The target is a 2'-5' RNA ligase from Frondihabitans sp. PAMC 28766, and the sequence used here may be one domain of it.

Target sequence: MDEGRLLTVNATPEEVPAVVSRDLWPVHVTILGNFRVEGALEDVVADYVASLAKHTEAFTMRLGPRAQFGSDLTIPVLLAEHSMFHEMHELLSGEVTRLPGFDACEPSHWASGYRPHATLGSAVDIDDKDMLAIKWLTLASLTGNRAQRLRSIELL

Its site is a largely helical surface, approached by a 72-residue minibinder that starts as: DEEKLIFYLKFFKKVYKEIPAADPAFNFKFFRLYLKFRRVVKKKGERSVEEAEKLAREMRELIEEMKKERKQ

Backbone model:
């Protein structure tokens, strides 16, 4: 009934701040792109994320190669093709896409179109072949230029 | 025994994908059991085999209960 907040699920090496400017996001790999569900179901999404995190071992993976993303290919990224990201995406998307009110902002980037990557930003000092340790899953809400941490769970 | 558990892992993953949206409590319960089963299967070792077999039985029972409820 009530429209929910804009949500995203990210994997990170460290716990993200409770509130952060989207321009200053720490390095992360998106697991679920921007989406909404009915507002009453945001806690259910959080429960799925927490359950996944509590049964997933932390891992390290190699970033790269570089690529350009976005509609005009101007967003520099490092590809993060690791089976664990695809598995986490498959498991979570299988549940959240079935929740009432589900709506993905970029549905073509879900399921078979999911391409895990780390976005290169001004505050991120990573490059091709760098190792990234994935230790946290975070559910966040997005409002304008702000990200608010709703649930953050350390992996095993 | 490891080959048997890997077969179960693939089987439950397929069943999970084919179950349509059902009772939210069932979906979440099965999700948690599957995650626990997957982790136990990946650990290796004799204790993991016994625990994995117990979890596989729990998941089979949950699937059968869901099938009965959906037919009613």
């Amino acid at each position: 009934m009530d429209e929910g907040r804009l949500l995203t699920v990210n994997a990170t090496p460290e716990e993200v701040p409770a509130v952060v400017s989207r321009d200053l996001w720490p390095v992360h790999v998106t697991i679920l792109g921007n989406f909404r569900v009915e507002g009453a179901l945001e806690d259910v999404v959080a429960d799925y994320v927490a359950s996944l995190a509590k049964h997933t071992e932390a891992f390290t993976m190699r970033l790269g190669p570089r690529a350009q993303f976005g509609s005009d290919l101007t967003i520099p990224v490092l590809l993060a093709e690791h089976s664990m990201f695809h598995e986490m995406h498959e498991l979570l998307s299988g549940e959240v896409t079935r929740l009432p009110g589900f709506d993905a902002c970029e549905p073509s980037h879900w399921a078979s179109g999911y391409r895990p990557h780390a976005t290169l930003g001004s505050a991120v000092d990573i490059d091709d072949k760098d190792m990234l340790a994935i230790k946290w899953l975070t559910l966040a809400s997005l409002t304008g230029n702000r990200a608010q941490r709703l649930r953050s769970i350390e992996l095993l | 025994d490891e080959e048997k558990l890997i077969f179960y892992l693939k089987f439950f993953k397929k069943v999970y994908k084919e179950i349509p949206a059902a009772d939210p409590a069932f979906n979440f319960k099965f999700f948690r059991l599957y995650l626990k089963f997957r982790r136990v299967v990946k650990k290796k070792g004799e204790r993991s085999v016994e625990e994995a077999e117990k979890l596989a039985r729990e998941m089979r029972e949950l699937i059968e209960e869901m099938k009965k409820e959906r037919k009613q």

On the target, Tyr48, Leu52, Leu91 and Leu92 offer a hydrophobic patch, with Ser51 and His55 alongside. Around them lie the acidic Asp47, Glu57, Glu87, Glu90 and Glu95 and the basic Arg98. The binder meets this surface with its second helix, the end of its first helix and the loop between them. All structures and outcomes below are predictions from a structural model, and none has been verified by experiment. Each mutant is compared with the parent, meaning the best design so far.

The first mutant, N27K+K42R, changes the binder's second helix, where Asn27 grazes the target's Tyr48, Glu95 and Arg98, and Lys42 forms a salt bridge with the target's Glu87. It is predicted to bind far worse, and the parent stays. The model cannot place it reliably, so there are no new contacts to read, and neither substitution can be singled out.

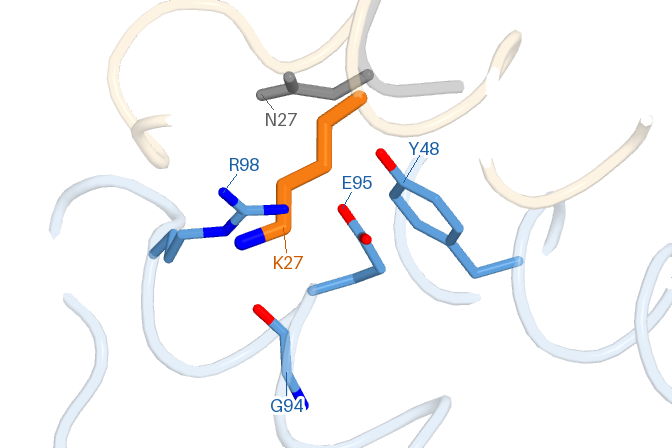
N27K laid onto the parent's pose, with the old side chain gray, the new one orange, and the target's Tyr48, Gly94, Glu95 and Arg98 blue. These views use one predicted model apiece and draw its polar contacts as dashes; the discussion ignores those that don't recur across predictions.

K17E+N27K pairs the same replacement of Asn27 with a charge reversal in the first helix, where Lys17 rests against the target's Glu90 in a salt bridge. The calculation strongly disfavors it and finds no dependable binding arrangement. Glutamate cannot keep that bridge, but N27K is common to both mutants so far, which leaves the cause open.

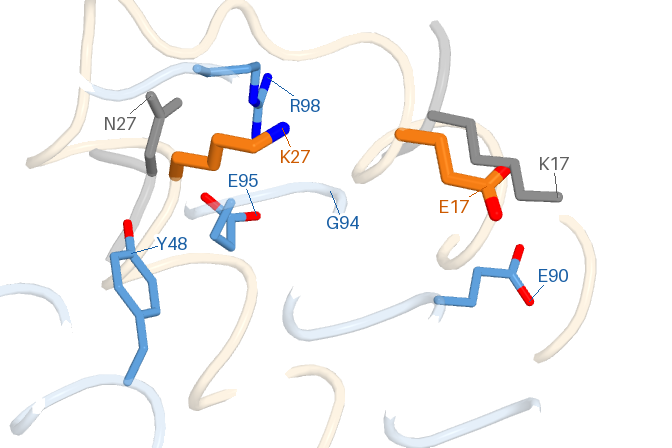
K17E+N27K overlaid on the parent's pose, near the target's Tyr48, Glu90, Glu95 and Arg98.

In P20I+F31L, the binder's loop loses Pro20, which brushes the target's Arg98, and its second helix loses Phe31, which lies against the target's Tyr48, Ser51, Leu91 and Glu95. The pair is predicted to be highly deleterious, and its position on the target is uncertain. Leucine may fill the hydrophobic patch less well than a broad aromatic ring, although the loop substitution could also contribute.

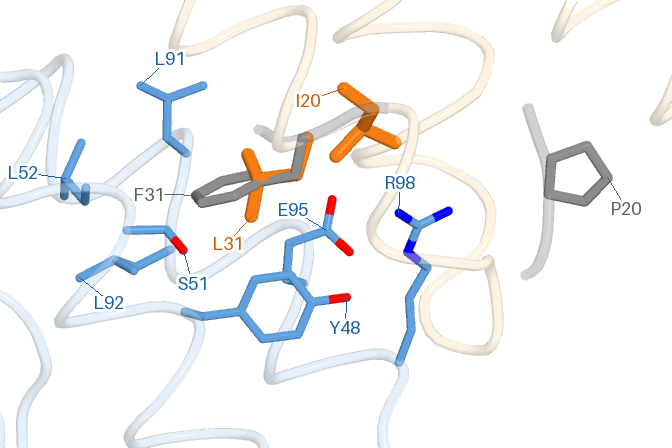
P20I+F31L placed on the parent's pose, among target residues including Tyr48, Leu91, Glu95 and Arg98.

A21D+R39M replaces the loop's Ala21, which leans on the target's Arg98, and the second helix's Arg39, which touches the target's His55 and Leu156 and forms a salt bridge with its Glu57. The result is predicted to be neutral, and the parent is kept. Asp21 only skims Arg98, while Met39 retains the His55 contact. The bridge to Glu57 thus seems dispensable here, unless one substitution offsets the other.

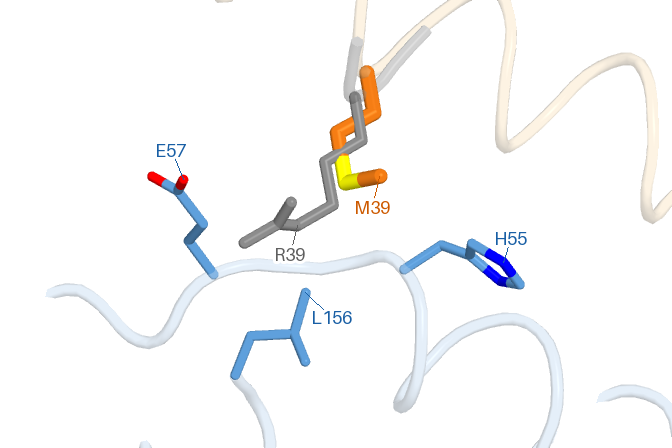
R39M beside the target's His55, Glu57 and Leu156.

R38E+R39Q alters that same arginine and its binder neighbor Arg38, which lies against the target's Glu87 and pairs with its charge. This mutant is predicted to bind much worse, with no trustworthy placement. A plausible reason is that it removes positive charge and adds negative charge opposite the target's acidic Glu57 and Glu87.

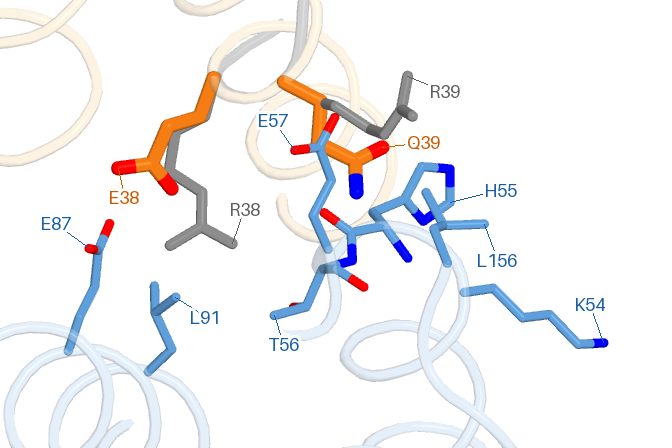
R38E+R39Q superimposed on the parent's pose, facing target residues including His55, Glu57, Glu87 and Leu91.

K17E+N27I again removes the binder lysine that pairs with the target's Glu90, and now turns the lightly engaged Asn27 into isoleucine. It is predicted to be severely damaging, and no clear complex emerges. Every mutant containing K17E has also changed position 27, so their effects cannot be separated.

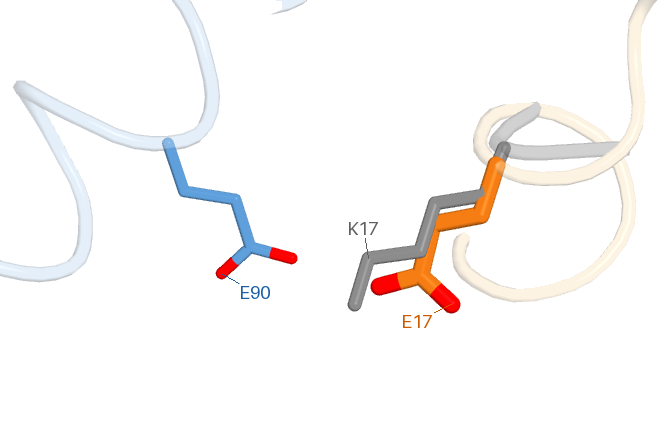
K17E laid onto the parent's pose, next to the target's Glu90.

F28L is a single substitution in the second helix, where Phe28 contacts the target's Asp47, Tyr48 and Ser51. It is predicted to bind better and becomes the parent. Leu28 keeps Asp47 and Tyr48 but leaves Ser51, which now forms a hydrogen bond with the binder's Arg32. Elsewhere, the binder's Lys17 stops resting on the target's Glu90. The smaller side chain may let the helix settle so that a polar partner can reach the serine.

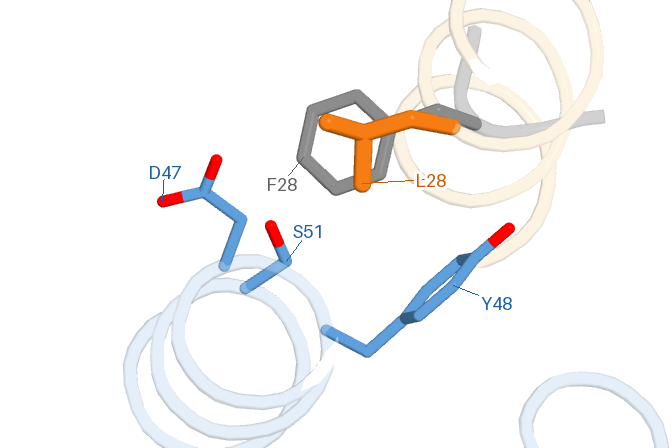
F28L with the target's Asp47, Tyr48 and Ser51.

R32E reverses the charge of the binder arginine that has just bonded to the target's Ser51. It is predicted to be tolerated, without gain, and is not carried forward. Glu32 lies against the target's His55 instead, so the hydrogen bond is probably either worth little or balanced by the new contact.

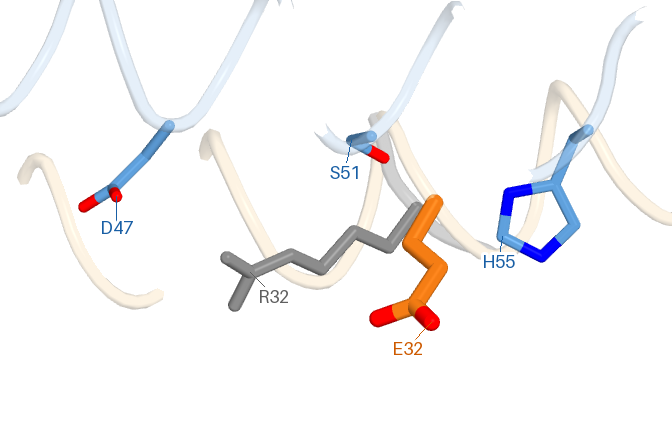
R32E near the target's Asp47, Ser51 and His55.

I19L changes the binder's loop at Ile19, which has a backbone hydrogen bond with the target's Arg98. The calculation rates it about level with the parent, which stays. Leu19 keeps the bond, and the binder's Lys17 again touches the target's Glu90. A backbone interaction is plausibly indifferent to an exchange between such similar side chains.

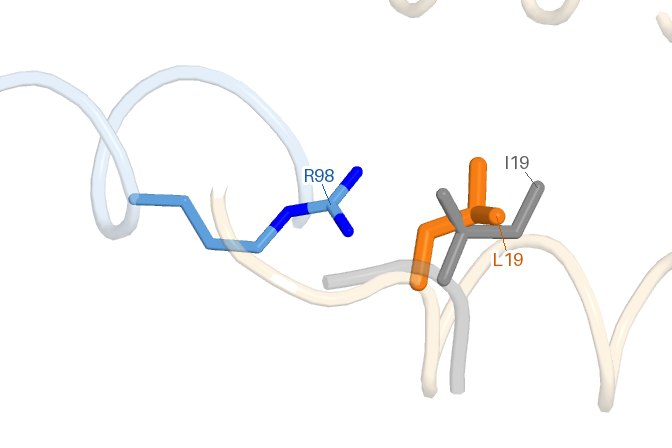
I19L beside the target's Arg98.

Y16R+K17D sits at the end of the first helix. The binder's Tyr16 touches and hydrogen-bonds to the target's Glu95, while Lys17 has no lasting contact in this parent. The pair is predicted to be beneficial, and both substitutions join F28L in the new parent. Arg16 forms salt bridges with the target's Glu90 and Glu95 and lies against its Leu91, and both new residues have backbone hydrogen bonds with its Arg98. The binder's Ala21 loses its contact with Arg98, and Asp17 sits close to the like charge of Glu90. Arginine seems well suited to a leucine flanked by acids, having a hydrocarbon stem and a positive tip, but its share of the gain is not isolated.

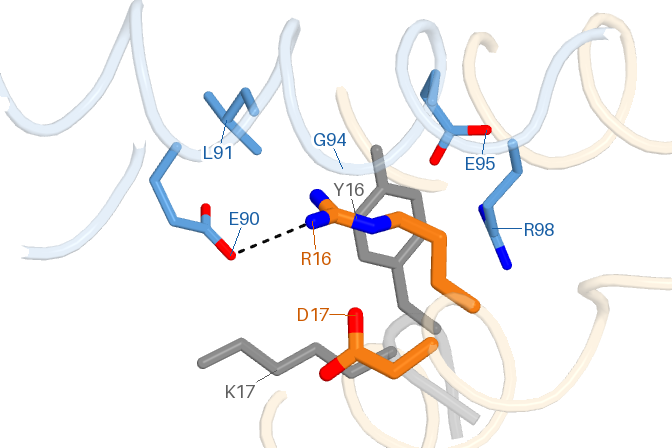
Y16R+K17D with the target's Glu90, Leu91, Gly94, Glu95 and Arg98.

L35Y enlarges the second helix's Leu35, which nestles among the target's Ser51, Leu52, His55 and Leu91. It is predicted to bind far worse, and the model settles on no reliable pose. This space probably has too little room for a rigid ring, and may offer no partner for its hydroxyl.

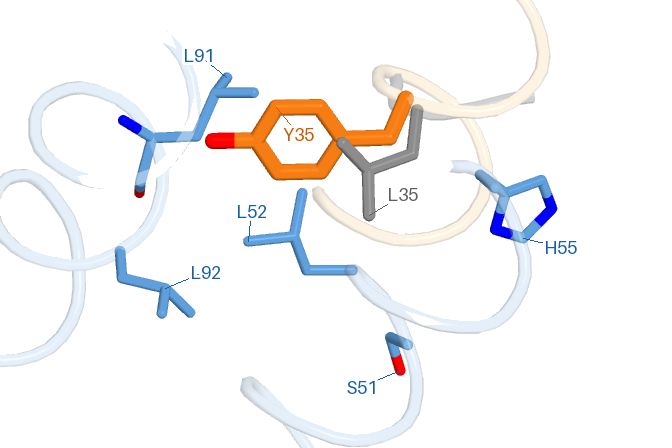
L35Y overlaid on the parent's pose, amid the target's Ser51, Leu52, His55, Leu91 and Leu92.

F31L+R38E replaces the binder ring that spans the target's Tyr48, Ser51, Leu91 and Glu95, along with the arginine paired with the target's Glu87. It is strongly disfavored by the calculation, and the binder shifts. Leu31 touches the target's Leu91, Gly94 and Glu95, Glu38 finds no steady partner, and the binder's Pro24 moves against the target's Asp47 and Tyr48. Weakening a hydrophobic anchor and a charge pair together may let the helix slide.

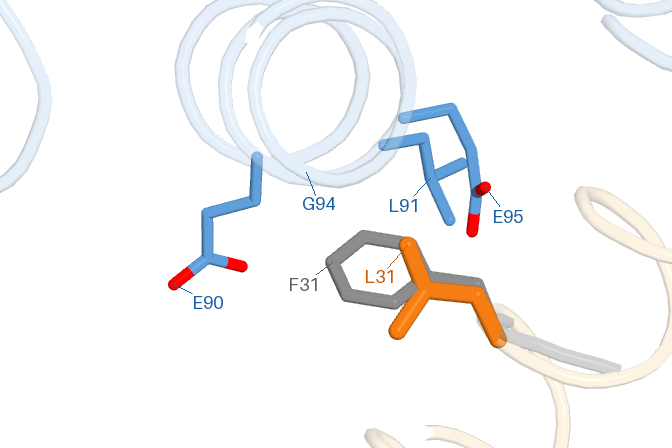
F31L with the parent laid onto the mutant's pose, near the target's Glu90, Leu91, Gly94 and Glu95.

D17A+N27H removes the binder's Asp17, which sits near the target's Glu90 and has a backbone bond with its Arg98, and changes Asn27, in faint contact with the target's Tyr48 and Glu95. It is predicted to bind worse. His27 gains a hydrogen bond to Arg98, but Ala17 hardly reaches that residue, and the binder's Lys13 loses a salt bridge with Glu90. Relieving the like-charge pairing apparently does not repay the other changes.

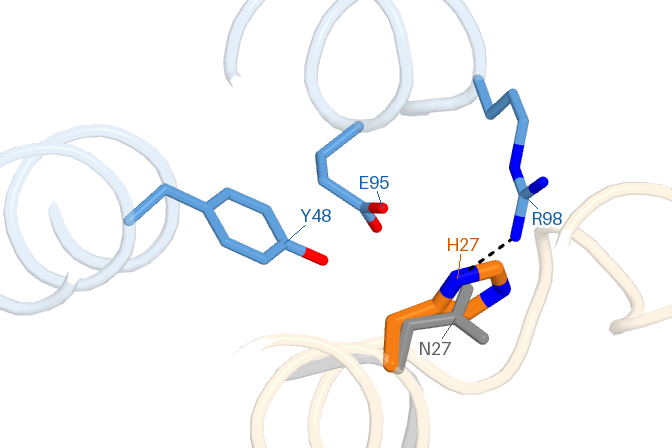
N27H with the target's Tyr48, Glu95 and Arg98.

F31I changes only the binder's Phe31, with its contacts to the target's Tyr48, Ser51, Leu91 and Glu95. It is predicted to be highly deleterious and yields no credible placement. Here the loss belongs to position 31 alone. Hydrophobicity seems insufficient, since a short, branched side chain lacks the reach and flat face of the ring.

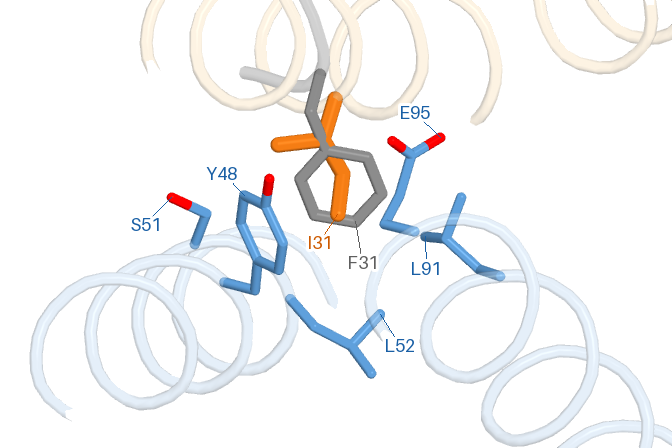
F31I placed on the parent's pose, among the target's Tyr48, Ser51, Leu52, Leu91 and Glu95.

N27R puts a long, positive side chain where the binder's Asn27 just brushes the target's Tyr48 and Glu95. It is predicted to be neutral and is not adopted. Arg27 forms a salt bridge with Glu95 but also lies against the target's like-charged Arg98, while the binder's Arg16 loses its hold on the target's Glu95 and Leu91. The binder's arginines appear to compete for the same acid, so a new bridge need not be a net gain.

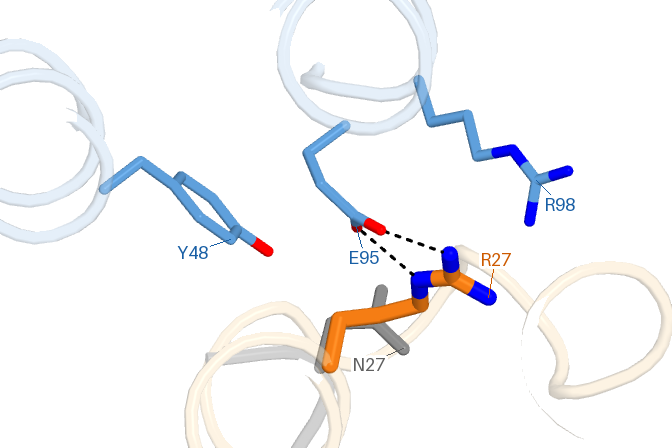
N27R beside the target's Tyr48, Glu95 and Arg98.

F31W+R39N enlarges the binder ring between the target's Tyr48 and Leu91 and shortens the arginine that reaches the target's His55, Glu57 and Leu156. It is predicted to bind much worse. Trp31 adds a contact with the target's Leu92 and a hydrogen bond to the backbone of Tyr48, while Asn39 bonds to the backbone of His55 and gives up the arginine's contacts. These changes do not readily explain so large a loss, though the bulkier ring may disturb the fit nearby, where the binder's Arg16 leaves Leu91.

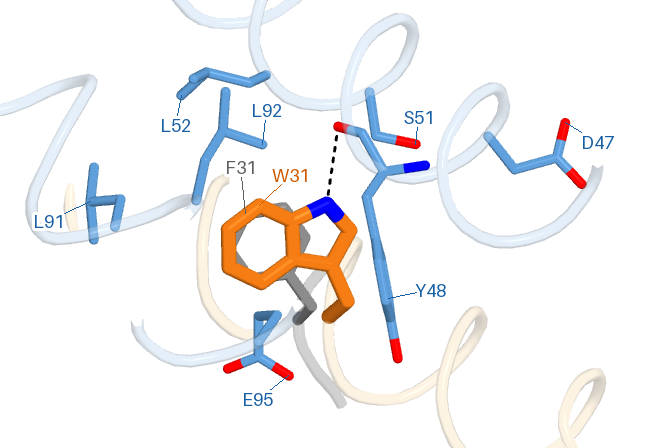
F31W among target residues including Tyr48, Leu91, Leu92 and Glu95.

R32E+R39M removes the binder's Arg32, bonded to the target's Ser51, and Arg39, in contact with the target's His55, Glu57 and Leu156. The combination is predicted to be deleterious, although each substitution has appeared in a neutral mutant of an earlier parent. Met39 keeps only His55, which Glu32 scarcely touches. Losing both arginines may leave too little positive charge facing an acidic surface.

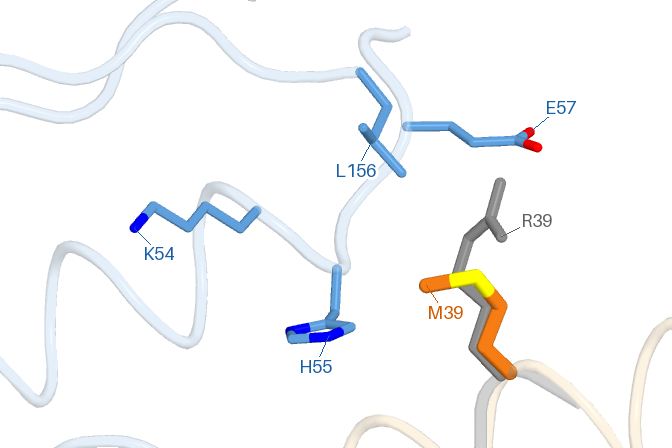
R39M near the target's Lys54, His55, Glu57 and Leu156.

D1S+P20V changes the binder's first residue, which has no steady target contact, and the loop's Pro20, which grazes the target's Arg98. It is predicted to be advantageous and becomes the parent. Ser1 still has no partner, while Val20 rests on Arg98. The binder's Pro24 and Arg38 gain packing against the target's Val44 and Glu87, respectively. Its Lys13 and Asp17 no longer engage the target's Glu90, and its Arg39 leaves the target's Leu156. Valine may seat the loop better against the stem of Arg98, but removing a negative charge at position 1 could also help.

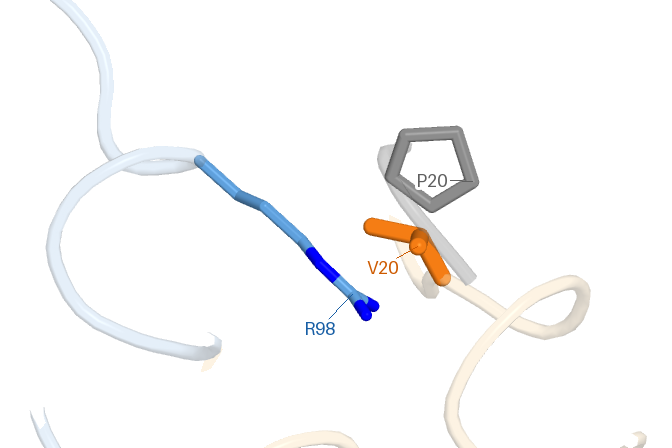
P20V with the previous parent laid onto the mutant's pose, beside the target's Arg98.

The best design overall carries D1S+Y16R+K17D+P20V+F28L. It is predicted to bind far better than the starting design, and its interface is modelled with confidence.

Final sequence: SEEKLIFYLKFFKKVRDEIVAADPAFNLKFFRLYLKFRRVVKKKGERSVEEAEKLAREMRELIEEMKKERKQ

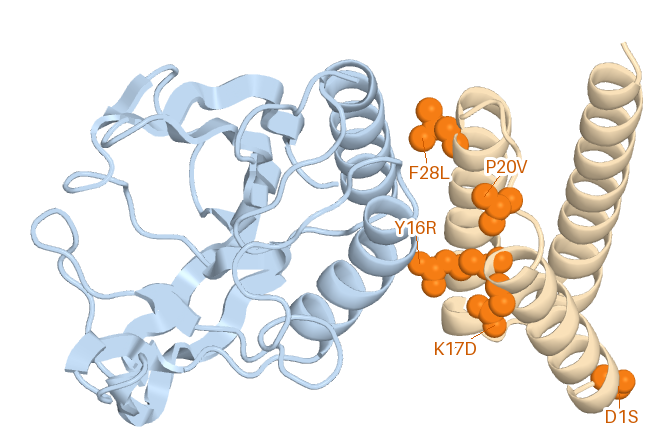
The whole final complex, with the target pale blue, the binder pale orange and the side chains that differ from the start shown as orange spheres.

For this target, the predictions favor a closely fitted hydrophobic center on the binder's second helix: phenylalanine at 31 across the target's Tyr48 and Leu91, leucine at 35 against its Leu52 and His55, and leucine in preference to phenylalanine at 28. The binder's Tyr34 also covers the target's Leu91, though no mutant tests it.

Around that center they favor positive side chains facing the target's acids, with binder Arg16 between Glu90 and Glu95, binder Arg38 and Lys42 at Glu87, and binder Arg39 at Glu57. Near the target's Arg98 they favor backbone hydrogen bonding and a valine at binder position 20. The support for Arg16 and Val20 comes from paired substitutions, with Asp17 and Ser1 respectively.

The calculation tolerates I19L, N27R and R32E individually, but none improves on its parent. It disfavors isoleucine at 31 and tyrosine at 35, as well as every tested combination that puts leucine or tryptophan at 31, reverses the charge at 38, or removes the arginines at 32 and 39 together.